Engineer: The starting design is a 65-residue minibinder against a Pseudomonas (S)-ureidoglycine aminohydrolase cupin domain-containing protein, possibly just one domain of it.

The target sequence is MSLGIDSVIDFAASPAQPLVETIDHGDLLSPPYQARTWVHYQDPSGAFVAGVWEAGSCVEKFVAEHEEFCQILQGTVRLTDEQGEAKEFGPGSQFTIAAGFRGLWENLGTVRKAYVTWAAP

The starting binder is MSREEIESIIRELKEYGIKIEKFPETEEEKKQFELFLVYLSRSHSNEEIREAVRRQLREYYERLR

Here is the predicted structure of the unmutated complex.
Amino acid sequence: MSLGIDSVIDFAASPAQPLVETIDHGDLLSPPYQARTWVHYQDPSGAFVAGVWEAGSCVEKFVAEHEEFCQILQGTVRLTDEQGEAKEFGPGSQFTIAAGFRGLWENLGTVRKAYVTWAAP
Amino acid sequence: MSREEIESIIRELKEYGIKIEKFPETEEEKKQFELFLVYLSRSHSNEEIREAVRRQLREYYERLR
């Protein structure tokens, strides 16, 4: 039996509410910040997640444990590796982060992104 | 997920520096919170937080048996 049209999720029409965190963990290098996370779709295993994330200015140590696709909707993200090499991504840009990347994640102002993450169950 | 279970998870997250700003009250909010926890257990940038959430979820699922 195939899935029907209700399995096609329109994020703009989704009733999902964001989970709101104030973040001040030990890997944070900036003042505390607030993040809002929408999970619009998660497959039954939890391996595949898609949604939206919005967060204030921050700099934190970042270790990617999952494969991630990002599309920046607002603001600029800077990712810096352990050798100090960096890339910046502003509105409209798209990128992936491979599992195993280690470095810094920086929001230059408020950032909003659409995301897809995948991690083996 | 019971209110006591949610309180325990939120308390532990706070010990790691994560404050959940709104307690999930309705059944829909609790469902969304569980989805968020599964996401955090695999995808949060901080390893200690991932491990803490993973342990809490394991304990919760064991109680459902």

How does it sit?

Analyst: Every structure and binding outcome here comes from prediction, with nothing measured in an assay. The binder's strand and flanking loops run along the target's Val20 to Asp24, pairing backbone to backbone. Its second helix lays Phe33, Phe36 and Tyr39 over a patch that includes the target's Leu19, Thr37, Val49 and Tyr115. Farther on, binder Ser45, Asn46 and Arg50 reach the target's Glu60, Asp27 and Glu65, respectively.

Engineer: Each step changes the binder and is compared with the reference, the best design so far. Predict the consequence of glutamine 32 to phenylalanine for target engagement.

Analyst: Probably far weaker engagement. Gln32, in the second helix, only grazes the target's Ala16 and Val39. With phenylalanine the binder has no reliable placement, perhaps because a rigid ring cannot fit there.

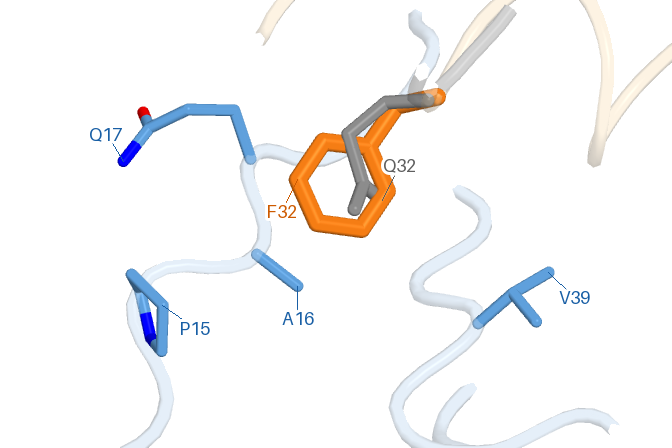
Glutamine 32 to phenylalanine near the target's Ala16, Gln17 and Val39, with the old side chain gray, the new one orange and target residues blue. Each close-up shows one of several predicted models, with close polar atoms joined by dashes; the text follows the consensus of the predictions, so the two can differ.

Engineer: Does phenylalanine 33 to glutamate disrupt association with the target?

Analyst: Yes, severely, as modelled. Phe33 rests against the target's Leu19 from the same helix, and glutamate leaves no convincing complex. A charged group is presumably a poor cover for leucine.

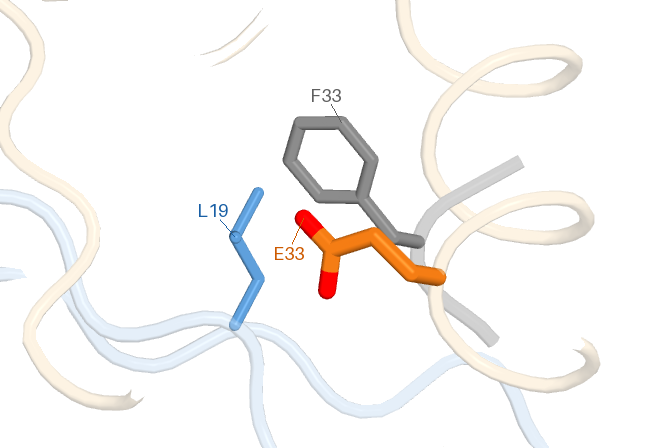
Phenylalanine 33 to glutamate beside the target's Leu19.

Engineer: What is the expected binding consequence of lysine 19 to histidine?

Analyst: Decline. Lys19, in the strand, shares a backbone hydrogen bond with the target's Thr22, whereas histidine just brushes the target's Val20. Backbone bonds from binder Gly17 and Glu21 also disappear, suggesting that the ring unsettles the whole pairing.

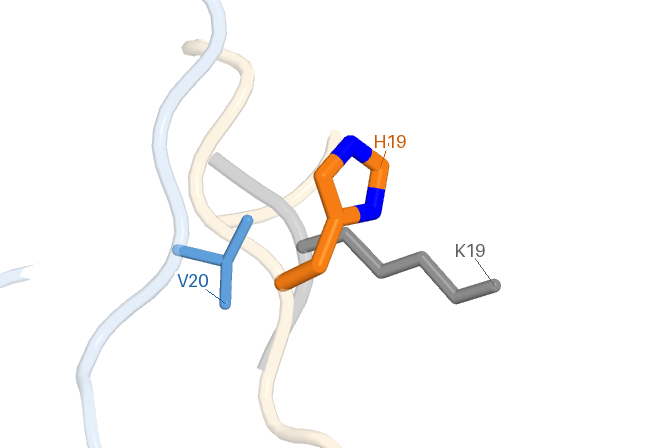
Lysine 19 to histidine near the target's Val20, with the old binder overlaid on the new pose.

Engineer: Briefly, how does arginine 42 to histidine change binding?

Analyst: It boosts predicted binding. Late in the second helix, Arg42 hydrogen-bonds to the backbone of the target's Gly46. His42 instead lies against the target's Ala119 and bonds through its own backbone to the target's His66. The compact ring may fit this corner better. This becomes the reference.

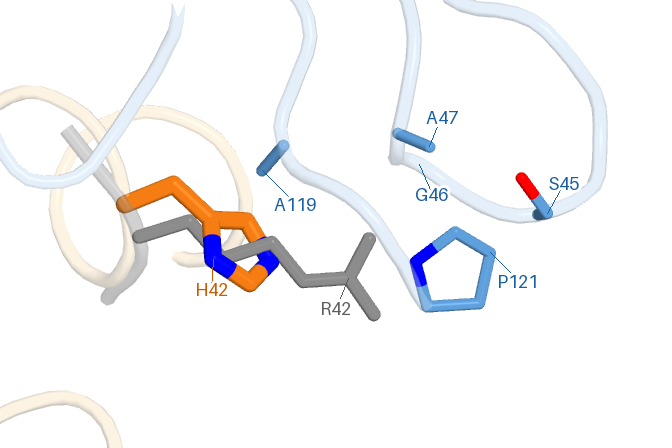
Arginine 42 to histidine among the target's Gly46, Ala47 and Ala119.

Engineer: Predict engagement with isoleucine 18 to phenylalanine plus tyrosine 39 to phenylalanine.

Analyst: Probably much weaker. In the reference, strand residue Ile18 touches the target's Glu21 and Ile23, while Tyr39 nestles among the target's Thr37, Val39, Val49 and Tyr115. The variant finds no dependable position. Either the added bulk or the missing hydroxyl could be responsible.

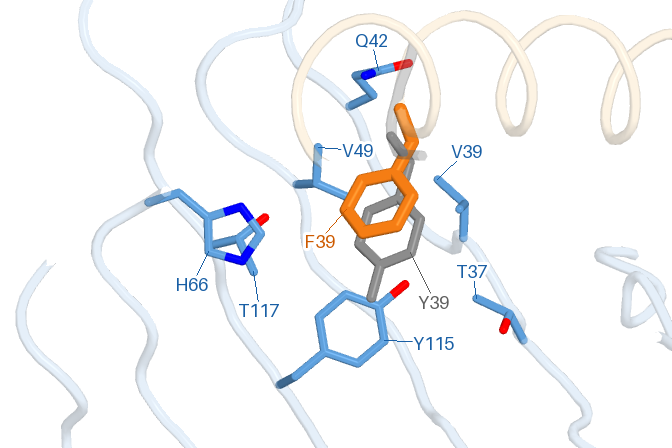
Tyrosine 39 to phenylalanine amid the target's Thr37, Val39, Val49 and Tyr115.

Engineer: Does phenylalanine 36 to leucine, with serine 43 to glutamate, disrupt association?

Analyst: Yes, the predicted disruption is large. Both sit in the second helix. Phe36 spans the target's Leu19 and Thr37, but leucine reaches only Leu19. Glu43 hydrogen-bonds to the target's His66, which serine merely skims. The binder shifts, and its Lys19 pairs with the target's Val20 instead of Thr22. Neither change can be blamed alone.

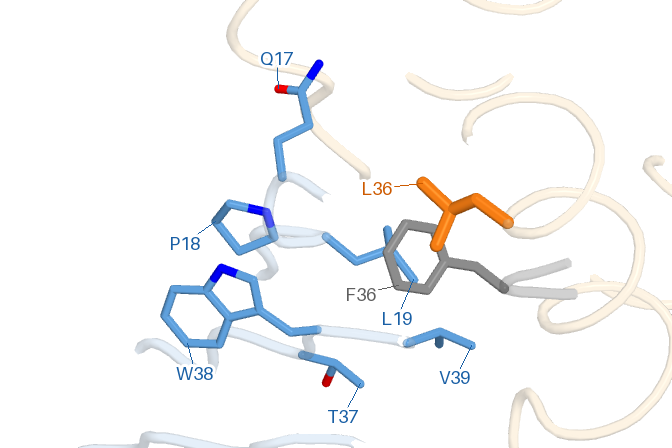
Phenylalanine 36 to leucine near the target's Leu19 and Thr37.

Engineer: Give a verdict on the expected effect of glutamate 21 to methionine on binding.

Analyst: Decline. Just past the binder's strand, both residues keep a backbone bond to the target's Val20. Methionine adds contact with the target's Glu21 but cannot keep glutamate's hydrogen bond to the target's Thr22, a plausible cause of the loss.

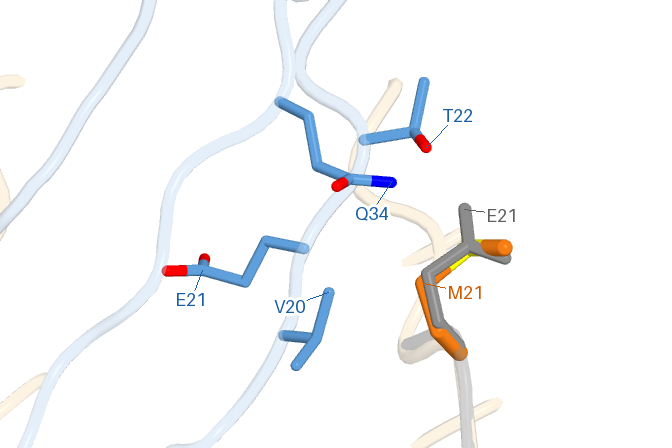
Glutamate 21 to methionine beside the target's Val20, Glu21 and Thr22.

Engineer: What does tyrosine 16 to tryptophan do to binding?

Analyst: It sharply erodes modelled binding. Tyr16, ending the first helix, has only glancing contact with the target's Asp24 to Gly26 loop, yet tryptophan yields no trustworthy arrangement. Such light contacts don't explain so large a loss.

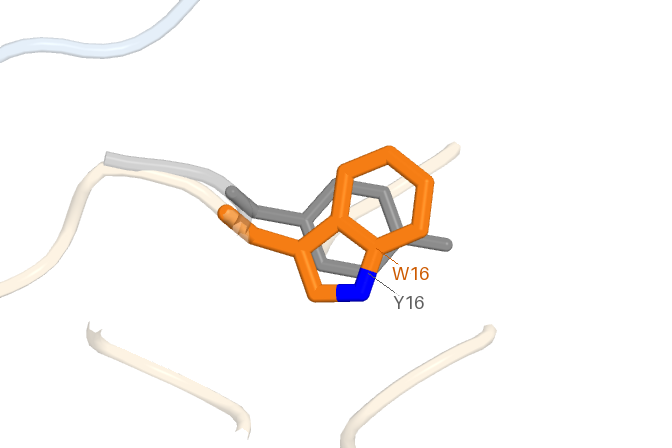
Tyrosine 16 to tryptophan, with no target residue near enough to be drawn.

Engineer: What do you predict for engagement with lysine 22 to asparagine?

Analyst: Probably stronger engagement. Lys22, in the loop after the strand, makes no lasting contact. Asn22 hydrogen-bonds to the backbone of the target's Pro18 and Val20 and leans against the target's Leu19. Its short amide seems to extend the strand pairing. The change is carried forward.

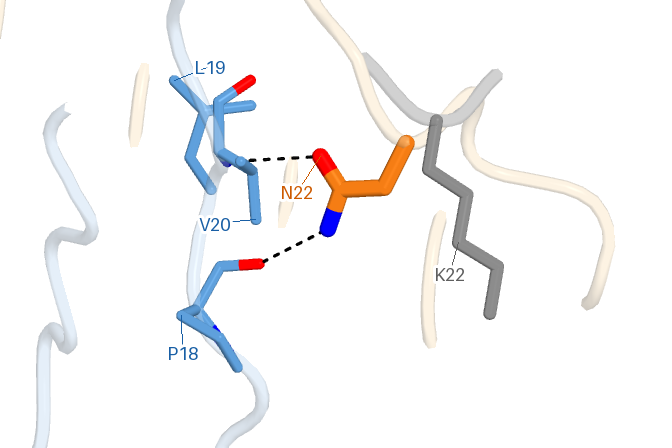
Lysine 22 to asparagine alongside the target's Pro18, Leu19 and Val20.

Engineer: Is association disrupted by isoleucine 49 to valine?

Analyst: No, it is predicted to be promoted. Ile49, in the third helix, touches the target's His25, while the shorter valine has no persistent target contact. The contacts leave the gain unexplained, but Val49 joins the reference.

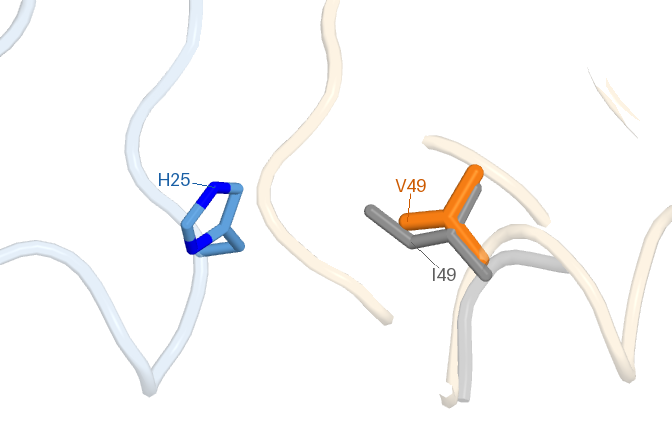
Isoleucine 49 to valine near the target's His25.

Engineer: Sum up the expected binding effect of glutamate 21 to aspartate with glutamine 32 to aspartate.

Analyst: Essentially none. Asp21 keeps the bonds to the target's Val20 and Thr22 and adds others to Thr22's backbone and the target's Gln34. Asp32 loses the hydrogen bond that Gln32 now makes to the backbone of the target's Val39. The effects may cancel, or both may be small. Neither change is kept.

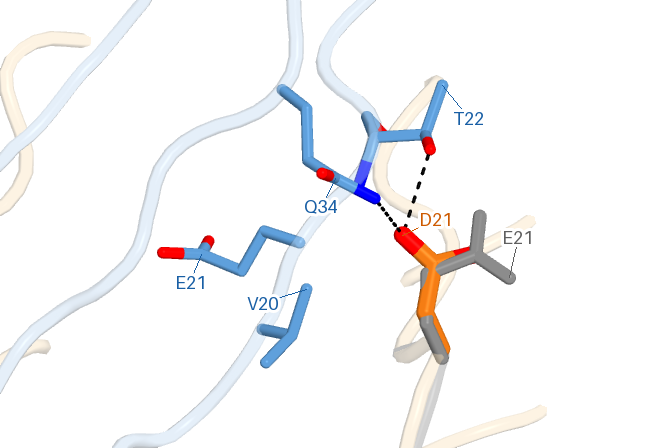
Glutamate 21 to aspartate beside the target's Val20, Thr22 and Gln34.

Engineer: How does leucine 40 to tyrosine change binding?

Analyst: It leaves predicted binding about as is. From the second helix, Leu40 hardly reaches the target's Leu19 and Glu21. Tyrosine contacts both and hydrogen-bonds to that glutamate, but binder Glu47 loses its salt bridge to the target's Arg102, possibly offsetting the gain. The reference keeps leucine.

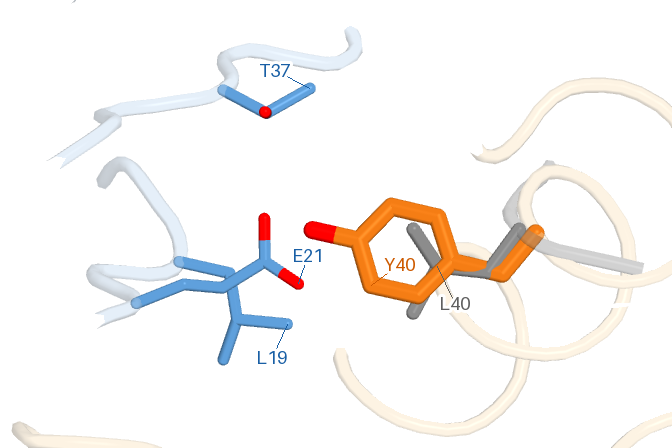
Leucine 40 to tyrosine near the target's Leu19, Glu21 and Thr37.

Engineer: Predict engagement for phenylalanine 33 to valine together with leucine 40 to histidine.

Analyst: Probably far weaker. Val33 gives up the ring's contact with the target's Leu19. His40 gains a hydrogen bond to the target's Glu21, while binder His44 loses one. The earlier glutamate result makes removal of Phe33 a suspect, though this step cannot separate the changes.

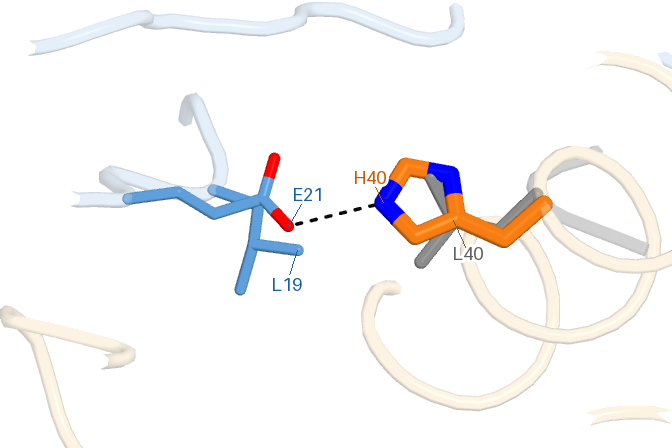
Leucine 40 to histidine beside the target's Leu19 and Glu21.

Engineer: Does lysine 19 to glutamine, with glutamate 47 to arginine, disrupt association?

Analyst: No, modelled association is largely unaffected. Gln19 preserves the backbone bond to the target's Thr22, so a flexible side chain may suffice there. In the third helix, Glu47 forms a salt bridge with the target's Arg102 but sits near the target's acidic Glu65. Arg47 loses the bridge and faces Arg102, exchanging one repulsion for another. The reference stands.

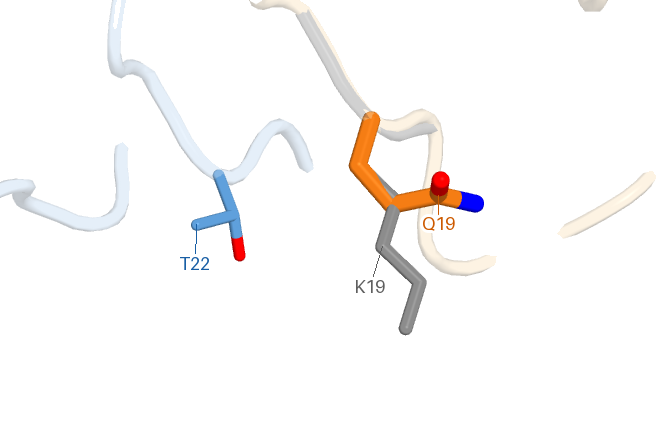
Lysine 19 to glutamine next to the target's Thr22.

Engineer: A verdict on the expected binding effect of phenylalanine 33 to glutamine plus glutamate 47 to tyrosine?

Analyst: Decline. Gln33 lets go of the target's Leu19, and Tyr47 lies against the target's Glu65 without the bridge to Arg102. Binder Phe36 and Tyr39 also lose the target's Thr37 and Val49, respectively. Losing the ring at 33 may again loosen the helix, but tyrosine could contribute.

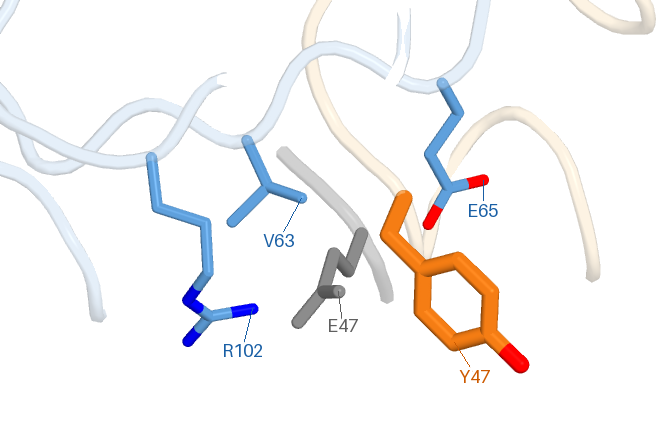
Glutamate 47 to tyrosine among the target's Val63, Glu65 and Arg102.

Engineer: Briefly, how do serine 43 to alanine and histidine 44 to serine affect binding?

Analyst: They boost computed binding. Ala43 has lighter contact with the target's His66 than serine does, and Ser44, in the following loop, drops histidine's hydrogen bond to the target's Glu21. Meanwhile binder Leu35, Phe36 and His42 gain contact with the target's Val39, Glu21 and His66, respectively, though some contacts around the strand lapse. Smaller side chains may let the helix settle. The pair enters the reference and shares the credit.

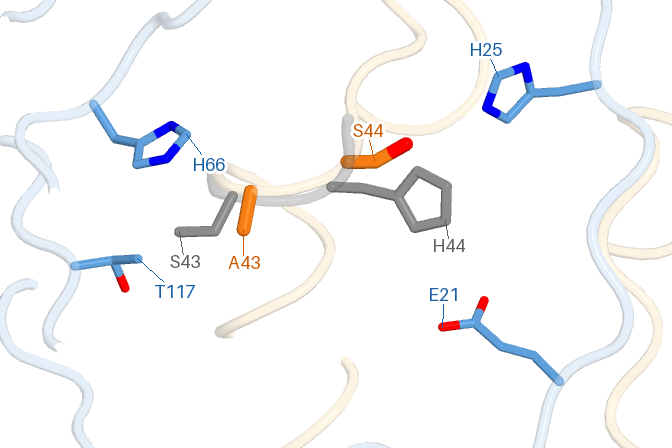
Serine 43 to alanine and histidine 44 to serine, with the target's Glu21, His25, His66 and Thr117.

Engineer: Predict the consequence of asparagine 46 to lysine for engagement.

Analyst: Probably weaker engagement. Both residues touch the target's His25 from the loop before the third helix. Lysine replaces a hydrogen bond to the target's Asp27 with a salt bridge, which looks favorable, so the contacts don't account for the decline.

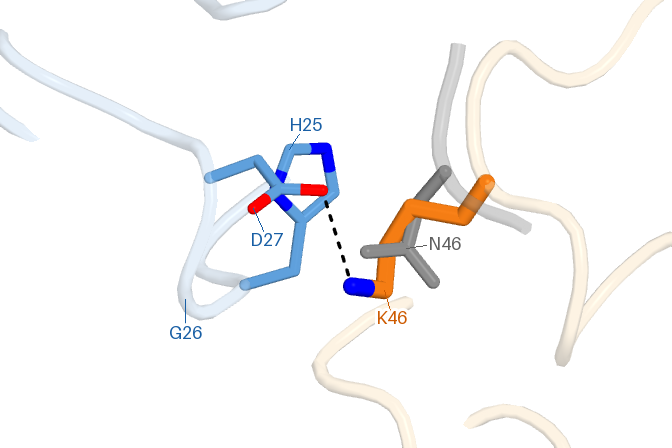
Asparagine 46 to lysine near the target's His25 and Asp27.

Engineer: Does glycine 17 to alanine disrupt association?

Analyst: Yes, strongly, in the prediction. This loop residue keeps its backbone bond to the target's Asp24, and the new methyl meets Asp24 and His25. Farther away, binder His42 loses its bond to the target's His66. The turn into the strand may need glycine's small size or backbone freedom.

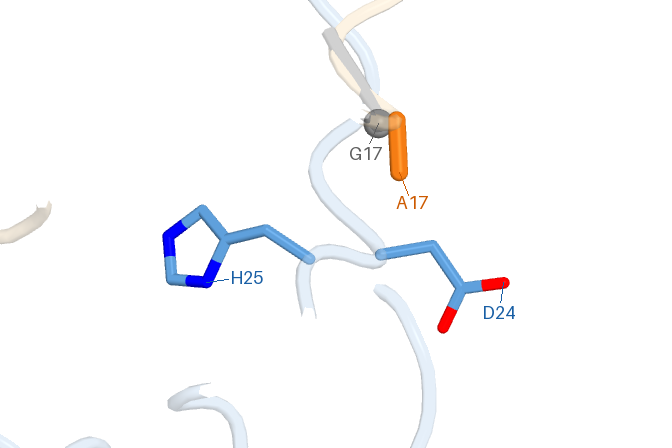
Glycine 17 to alanine beside the target's Asp24 and His25.

Engineer: What is the expected binding effect of glutamate 29 to aspartate?

Analyst: Negligible. Early in the second helix, Glu29 has no regular target partner, and aspartate only brushes the target's Gln17. Keeping the charge at a peripheral site presumably alters little, and the reference stays.

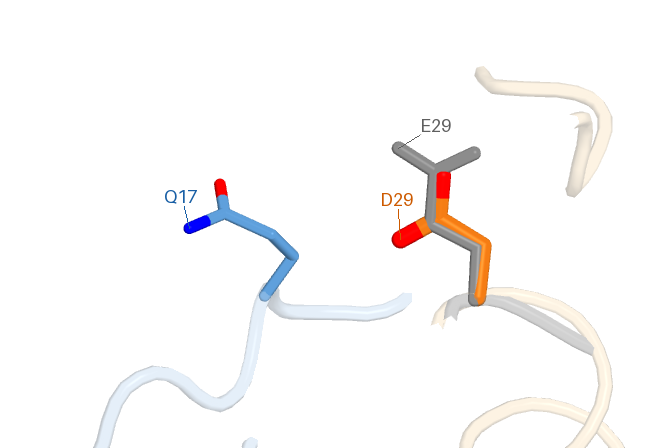
Glutamate 29 to aspartate near the target's Gln17.

Engineer: Which design is best overall?

Analyst: The one carrying Asn22, His42, Ala43, Ser44 and Val49. It is predicted to bind far better than the start, with a confidently modelled interface.

Its sequence is MSREEIESIIRELKEYGIKIENFPETEEEKKQFELFLVYLSHASSNEEVREAVRRQLREYYERLR

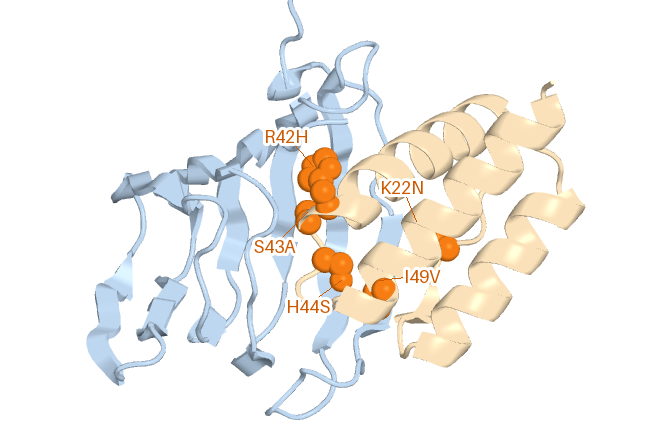
The whole final complex, with the target pale blue, the binder pale orange and side chains that differ from the start as orange spheres.

Engineer: What does this target want from a binder?

Analyst: The predictions favor backbone pairing along the target's Val20 to Asp24. On the binder, that goes with glycine at 17, a flexible residue at 19, a hydrogen-bond acceptor at 21 and asparagine at 22. They also favor Phe33 over the target's Leu19. Ile18, Phe36 and Tyr39 look worth keeping, although each is changed only in a pair.

Beyond that, they favor histidine at 42 near the target's His66 and Ala119, small residues at 43 and 44 together, asparagine at 46 and valine at 49. Binder Ser45 bonds to the target's Glu60, and Arg50 and Arg54 pair with the target's Glu65, though none of these is varied.

They argue against tryptophan at 16, histidine at 19, phenylalanine at 32 and replacing the ring at 33. They also warn against trusting a new contact for its own sake, since Ala17 and Lys46 each make one and still weaken predicted binding.